# Mutating a nanobody against Acinetobacter NlpE

## The starting design

The starting design was a 125-residue nanobody (VHH) modelled against the copper resistance protein NlpE from Acinetobacter, or possibly one domain of it.

Target sequence: MKKYILKSLGLTMVLSALVACQTTPMPQKNAALGLLICEPNELCPIVQVSWNGQALDHVAIKVSLDSVQQNYDIQKITFSNGTEELSYGPTAKTTNRMYFGMHRSQNNFSIPTSLVHTLKGDNISMSVHTNQGTLERYIYKSGQESLIFQQLKSIRVQK

Starting nanobody: QVQLVESGGGLVQTGGSLRLSCAASGRTSSINAIGWFRQAPGKEREFVSSIYWIGGITFYANSVKGRFTISRDNAKNTVYLQMNSLKAEDTAVYYCAALVNRDDIPDPDDTEVYWGQGTQVTVSS

This is the structural model for those sequences.
Amino acid sequence: MKKYILKSLGLTMVLSALVACQTTPMPQKNAALGLLICEPNELCPIVQVSWNGQALDHVAIKVSLDSVQQNYDIQKITFSNGTEELSYGPTAKTTNRMYFGMHRSQNNFSIPTSLVHTLKGDNISMSVHTNQGTLERYIYKSGQESLIFQQLKSIRVQK
Amino acid sequence: QVQLVESGGGLVQTGGSLRLSCAASGRTSSINAIGWFRQAPGKEREFVSSIYWIGGITFYANSVKGRFTISRDNAKNTVYLQMNSLKAEDTAVYYCAALVNRDDIPDPDDTEVYWGQGTQVTVSS
Repeated sequence: MKKYILKSLGLTMVLSALVACQTTPMPQKNAALGLLICEPNELCPIVQVSWNGQALDHVAIKVSLDSVQQNYDIQKITFSNGTEELSYGPTAKTTNRMYFGMHRSQNNFSIPTSLVHTLKGDNISMSVHTNQGTLERYIYKSGQESLIFQQLKSIRVQK
Repeated sequence: QVQLVESGGGLVQTGGSLRLSCAASGRTSSINAIGWFRQAPGKEREFVSSIYWIGGITFYANSVKGRFTISRDNAKNTVYLQMNSLKAEDTAVYYCAALVNRDDIPDPDDTEVYWGQGTQVTVSS
């Protein structure tokens, strides 16, 4: 004589599922301790791409230069396909600290999420302009993709 | 968690050679770099050499450049330091250290450093 309530609970759970229709798409993870296309023994910038879910027309770029001997002042980044150039100034001042036995110089930039979809070519470079000179490295070269290029390509463009 | 085990230290005459090994285990997929540091009696620990996991980019302190070579065996998760033309000034305890991401999100500023227990190198004159 103890029959149960279990069958009525199933109908209640069906109604609860309707609230889950508003799940926000999970944002793509945006961190690459990526390199540009660099040769052995050359200074290779470390680049991290990030964004927040509220401002999707731009991404943040953190540029780091590690050196045993010196600090850098990171002043500008430029993207080029050989005929067109897009340059961006920093959003902060260069920071310098000791990191894993080396001088780490860092700065931050903001670039459009559409950059790699707008800037077309067989060879695409990123230049890091410093007080010690300009470091130009490919991010895309004849079908070879750098980690930063892959990261930028995977970011969904709004508008 | 990452564990590091150094080996290959010992006693050697000036001008001799040694090869140190640093074997990594645990969360080795999260390693960004492995480096060698050394501490002589009465001195602060100093940087010797490092190798980044991505790209294999290497760094050397000026005092060892041209004499020491860092290399990596990906199959064994092991980093080597070949030390040639050893001098009395190279006498120290040598430590390997690993830079490890805290999570699966690579962030160069959100890392942990793991240290080995050290191996003694003594260069006799």

Residues are numbered sequentially along each chain, without an antibody numbering scheme. Every structure and outcome here came from prediction, and none was measured in a laboratory.

The nanobody sat around a target loop carrying F100 and G101. Binder residues A33, F37, S50, A97, L99 and V113 surrounded the F100 ring, while binder F37 and F47 lay against G101. CDR2 covered a largely hydrophobic patch that included target L33, L35, I46 and M102. In CDR3, D107 formed a salt bridge with target K62, and D109 with target K62 and R97.

Each mutant was made from the baseline, the best design up to that point, and compared with it.

## F59L and L99F

Binder F59, in CDR2, rested on target D66, V68 and M102, and binder L99, in CDR3, on target Y99 and F100. The mutant scored far below the baseline and was dropped.

The prediction could not place it reliably. Phenylalanine at 99 may have crowded the target's aromatic rings, or leucine at 59 may have covered too little surface; the paired mutations could not be separated.

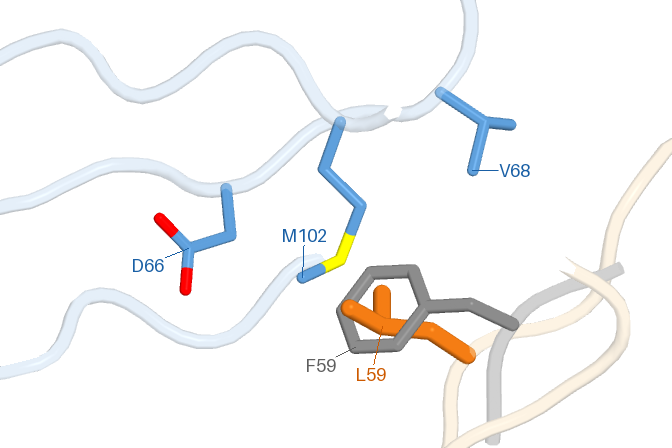
F59L beside target D66, V68 and M102, with the old side chain gray, the new one orange and target residues blue. Throughout, dashed lines are the polar contacts of just the one model drawn; the discussion ignores those that don't recur across predictions.

## D103R and T111P

In CDR3, D103 had no stable contact, while T111 hydrogen-bonded to target Y99. The mutant came out about level, so the baseline stayed.

It adopted a different pose, with binder R103 against target L35. Proline has no hydroxyl, and the bond to Y99 disappeared. That bond was apparently dispensable, or its loss was offset in the new pose.

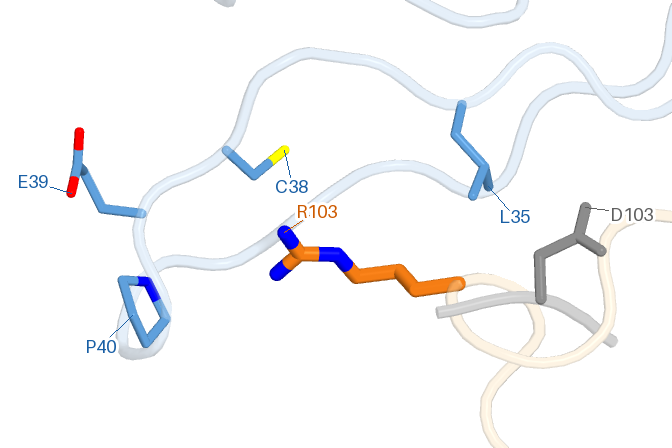
D103R near target L35, C38, E39 and P40, with the old binder laid onto the new pose.

## G35F and P106F

Binder G35, in CDR1, only grazed target F100, and binder P106, in CDR3, lay against target A31 and L33. This mutant fell far behind in the prediction and was discarded.

Binder F35 reached target F100 and M102, and binder F106 touched target L33 and made a backbone hydrogen bond to Q48. Despite further gains by binder F47 and F59, binder A33 lost target F100, F37 lost G101, and I54 lost L35. A ring in place of glycine may have displaced the target loop from its seat, although P106F could also have contributed.

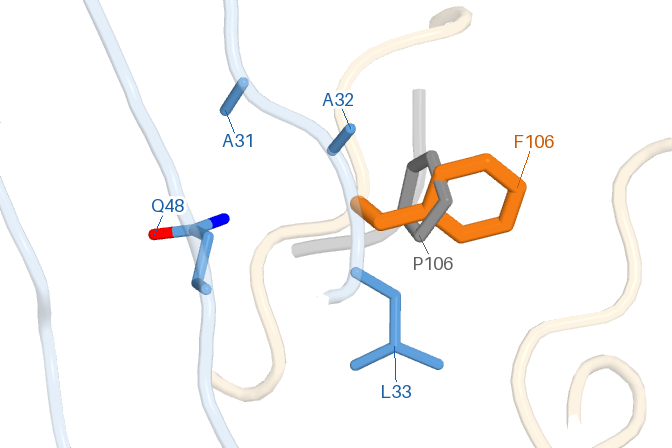
P106F beside target A31, A32, L33 and Q48.

## Y52N and A98M

Y52, in CDR2, lay on target I46 and M102 and hydrogen-bonded to target D66. A98, in CDR3, brushed target F100. The mutant scored about the same as the baseline and was not kept.

Binder N52 retained only a faint contact with target I46, M98 added little, and binder F47 gained target V68. The contacts did not clearly explain why losing the tyrosine cost so little.

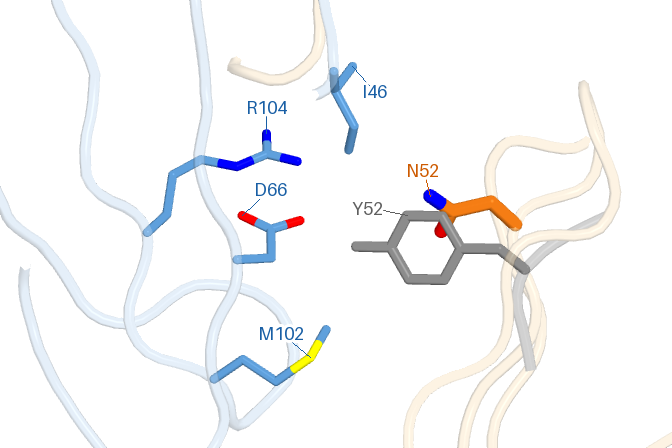
Y52N among target I46, D66, M102 and R104.

## Y52E and L99F

Here binder Y52, the partner of target I46, M102 and D66, became acidic, and binder L99, next to target Y99 and F100, became aromatic. The pair scored far below the baseline, which stood.

No dependable pose emerged. Glutamate near target D66 would bring like charges together, but L99F had already appeared in one mutant that fared as poorly, so either mutation could have been responsible.

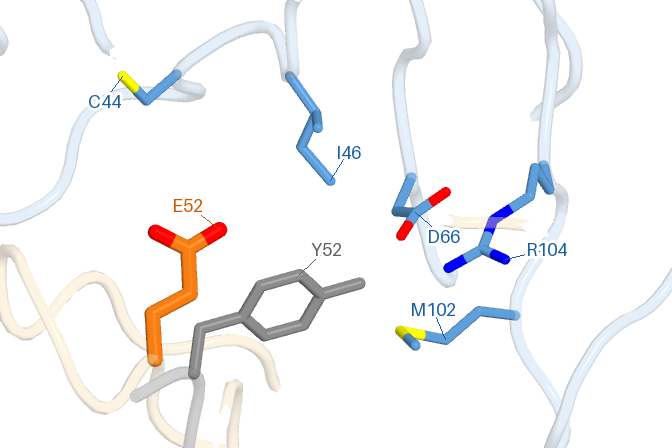
Y52E with target C44, I46, D66, M102 and R104.

## I57R

I57, in CDR2, touched only target L35. The mutant came out ahead in the prediction and became the baseline.

The arginine lay along target P40 and C44 and hydrogen-bonded to the backbone of target E39, P40 and E42. Its length and guanidinium group probably suited this acidic loop, whose carbonyl oxygens isoleucine could not bond to. As the only mutation, I57R accounted for the gain.

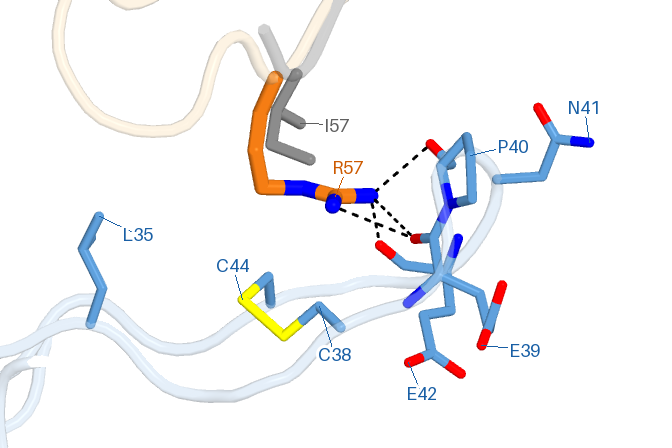
I57R beside target L35 and the loop residues C38, E39, P40, N41, E42 and C44.

## L99D and P106E

Binder L99 still sat against target Y99 and F100, and binder P106 against target L33. The mutant scored above the baseline, and both mutations were carried forward.

Binder D99 kept both neighbours and added a hydrogen bond to target Y99, whereas E106 had no lasting contact. The pose shifted: binder Y52 gained target Y99, binder F59 lost target V68, and binder P108 lost its backbone bonds to target Y99 and R104. Aspartate plausibly offered a hydrogen-bond acceptor without extra bulk, though its effect was not isolated.

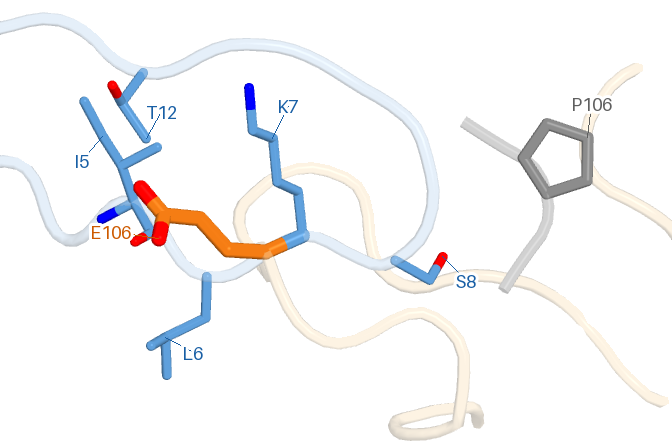
P106E with target I5, L6, K7, S8 and T12, the old binder laid onto the new pose.

## I105R and P108T

In CDR3, I105 now had no consistent partner, and P108 rested on target Q48. The prediction showed little difference, and the baseline was retained.

Binder R105 also found no partner. In a shifted pose, T108 hydrogen-bonded to target R104 through both backbone and side chain, and binder E106 bonded to the backbone of target L33. Such bonds may gain little because they replace bonds to water.

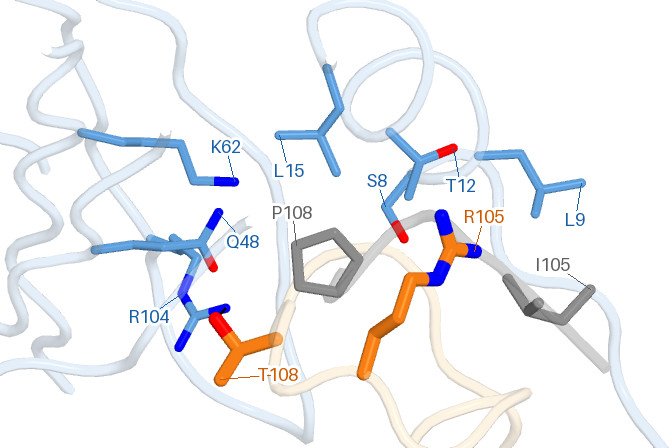
P108T and I105R with target S8, L9, T12, L15, Q48, K62 and R104.

## G35F and D99Y

Binder G35 lay at the edge of target F100, and binder D99 touched that ring while hydrogen-bonding to target Y99. The mutant came out far behind and was set aside.

Its position on the target was uncertain. Both mutations added rings beside target F100, again suggesting an overfilled pocket.

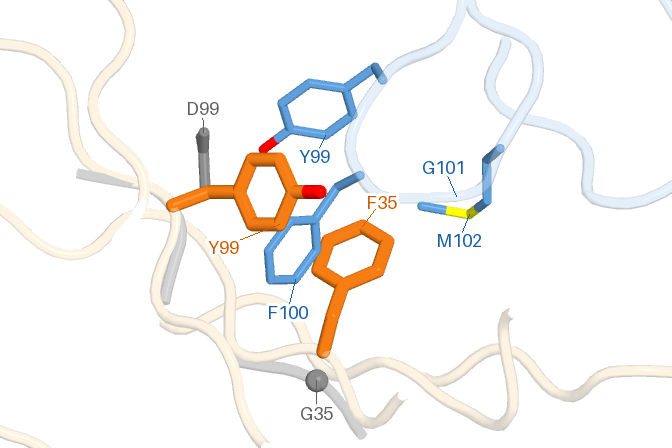
D99Y and G35F with target Y99, F100, G101 and M102, the mutant laid onto the earlier design's pose.

## Y52H and N101Q

Binder Y52 touched target I46, Y99 and M102 and bonded to D66; binder N101, in CDR3, had no regular contact. The mutant scored far below the baseline and was rejected.

H52 kept the bond to target D66 but lost the hydrophobic contacts, and binder Q101 merely grazed target L33. As the pose shifted, binder F47 gained target F100, binder S50 lost it, and binder P108 reached target A31. Lost tyrosine packing was an incomplete explanation, since Y52N had been tolerated in an earlier baseline. The shift or N101Q may also have mattered.

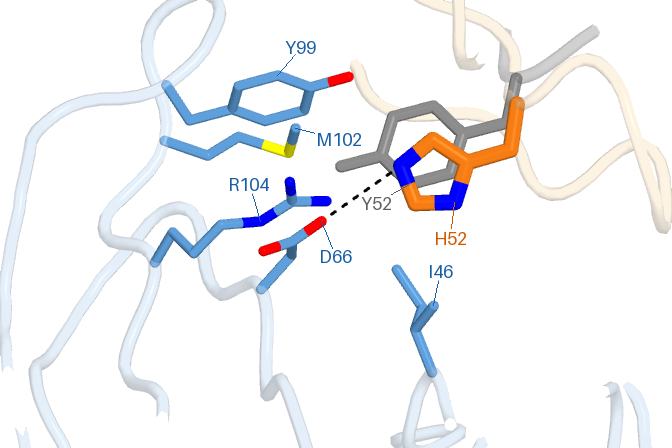
Y52H among target I46, D66, Y99, M102 and R104.

## N101T and P108R

Binder N101 had no fixed partner, and binder P108 touched target Q48. This mutant finished roughly even with the baseline and did not replace it.

T101 remained out of contact. Binder R108 reached target L33 but brought its positive charge near target R104, while binder F59 regained target V68. Added packing and repulsion may have cancelled.

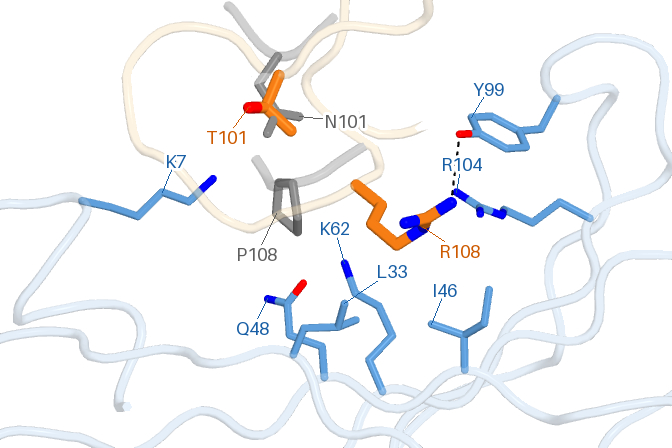
P108R and N101T with target K7, L33, I46, Q48, K62, Y99 and R104.

## I54L and G56D

In CDR2, I54 lay against target L33 and L35, and G56 made no persistent contact. The mutant came out ahead and became the new baseline.

L54 spread across target L33, G34, L35 and I46, while binder D56 stayed out of contact. The pose shifted, bringing binder F47 onto target M102 and R57 onto target L35, and taking binder Y52 off target M102 and F59 off D66. Leucine branches farther from the backbone than isoleucine and may have fitted these strands better, but an indirect effect of G56D remained possible.

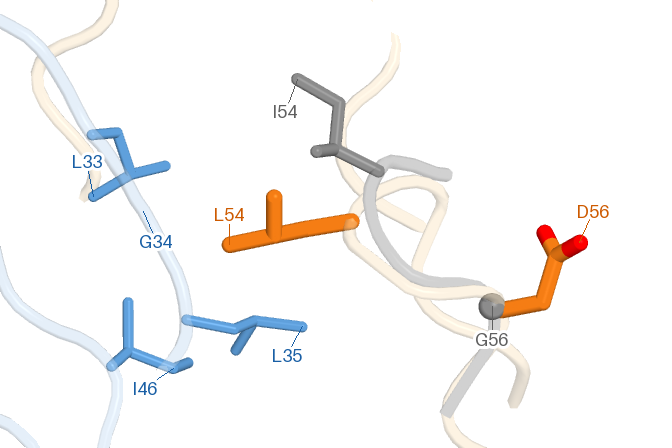
I54L and G56D beside target L33, G34, L35 and I46.

## R57H and A98V

Binder R57 touched target L35 and C44 and bonded to the backbone of target E39 and E42. Binder A98 skimmed target F100. The mutant scored below the baseline, so both residues stayed.

H57 touched target P40 and C44 and kept the bond to E42, but lost that to E39. V98 changed little. Binder Y52 traded target Y99 for L35, which binder L54 lost. The shorter, mostly neutral histidine probably engaged the loop less fully, consistent with the earlier gain from I57R, though A98V was not tested alone.

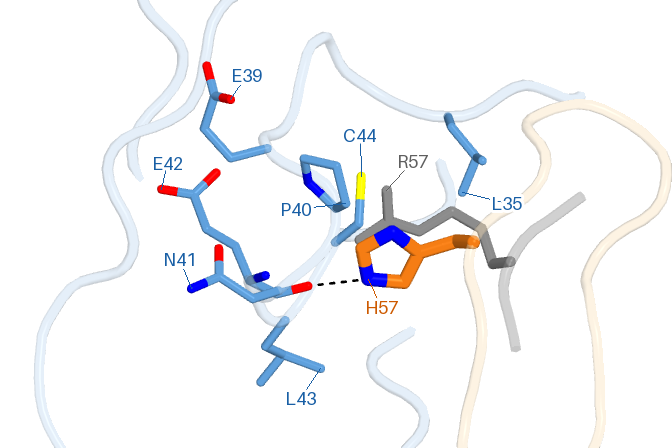
R57H beside target L35, E39, P40, N41, E42, L43 and C44.

## D104Y

Binder D104, in CDR3, had no stable contact with the target. The prediction was essentially unchanged, and so was the baseline.

The tyrosine made no lasting contact either, suggesting that this position lay outside the interface.

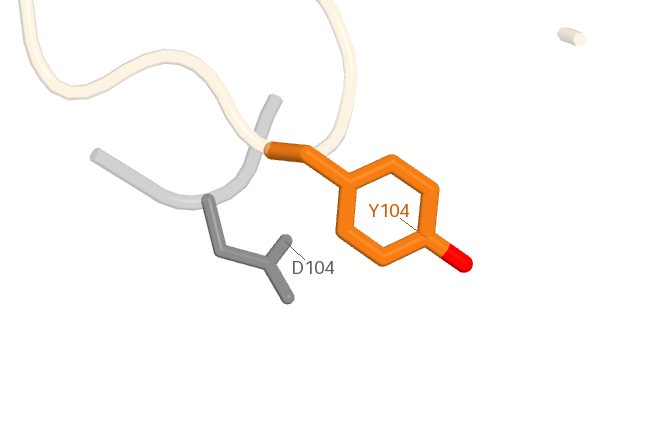
D104Y, with the old binder laid onto the new pose and no target residue close enough to draw.

## E106P and D109N

Binder E106 had no settled partner, while binder D109 formed salt bridges with target K62 and R97 and a hydrogen bond to target Q106. The mutant scored on a par with the baseline and was not adopted.

The restored proline touched target L33 and made a backbone bond to Q48. N109 gave up the salt bridges but hydrogen-bonded to target R97 and Q106, and binder P108 gained a backbone bond to R97. These contacts may have compensated for the lost charge. The result also hinted that L99D had mattered more than P106E in their shared gain.

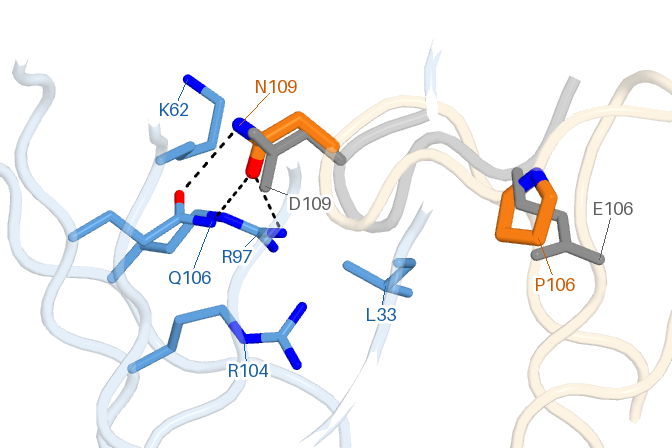
D109N and E106P with target L33, K62, R97, R104 and Q106.

## A33F and D99W

Binder A33, in CDR1, sat against target F100, as did binder D99, which also bonded to target Y99. The mutant landed far behind in the prediction and was dropped.

It had no trustworthy pose. The large rings probably competed for the space that target F100 needed, though neither was tested separately.

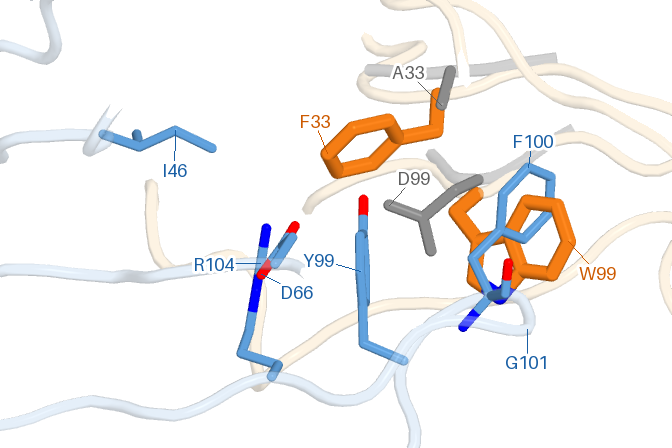
A33F and D99W with target I46, D66, Y99, F100, G101 and R104, the mutant laid onto the earlier design's pose.

## The final design

The best design carried I54L, G56D, I57R, L99D and P106E. It scored far above the starting nanobody, and its interface was predicted with confidence.

Final nanobody: QVQLVESGGGLVQTGGSLRLSCAASGRTSSINAIGWFRQAPGKEREFVSSIYWLGDRTFYANSVKGRFTISRDNAKNTVYLQMNSLKAEDTAVYYCAADVNRDDIEDPDDTEVYWGQGTQVTVSS

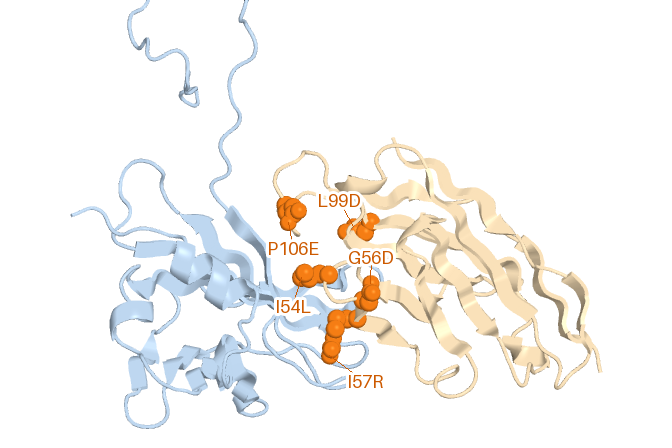
The final complex, with the target pale blue, the binder pale orange and side chains that differ from the start as orange spheres.

## What this target wants from a binder

The predictions favored a roomy pocket for target F100 and G101, lined by binder A33, F37, F47, S50, A97 and V113. They favored small residues at binder positions 33 and 35, and aspartate at 99 to bond with target Y99. Every mutant with an aromatic residue at 33, 35 or 99 fell far behind, although each carried a second mutation.

In CDR2, the best-supported choice was arginine at 57, a long hydrogen-bond donor for the target backbone at E39 and E42. Leucine at 54 appeared to suit target L33, G34, L35 and I46. Binder Y52, beside target I46, D66 and Y99, and F59, on target M102, were reasonable to keep: asparagine at 52 was tolerated, but mutants with glutamate or histidine there, or leucine at 59, scored far lower.

Facing target K62, R97 and Q106, the favored design kept acidic residues at binder 107 and 109, though a neutral amide at 109 was tolerated alongside E106P. Changes at binder 103, 104, 105, 108 and 111 brought no predicted gain. Overall, the predictions favored a closer match to the target's strands and acidic loop, and disfavored added bulk around target F100.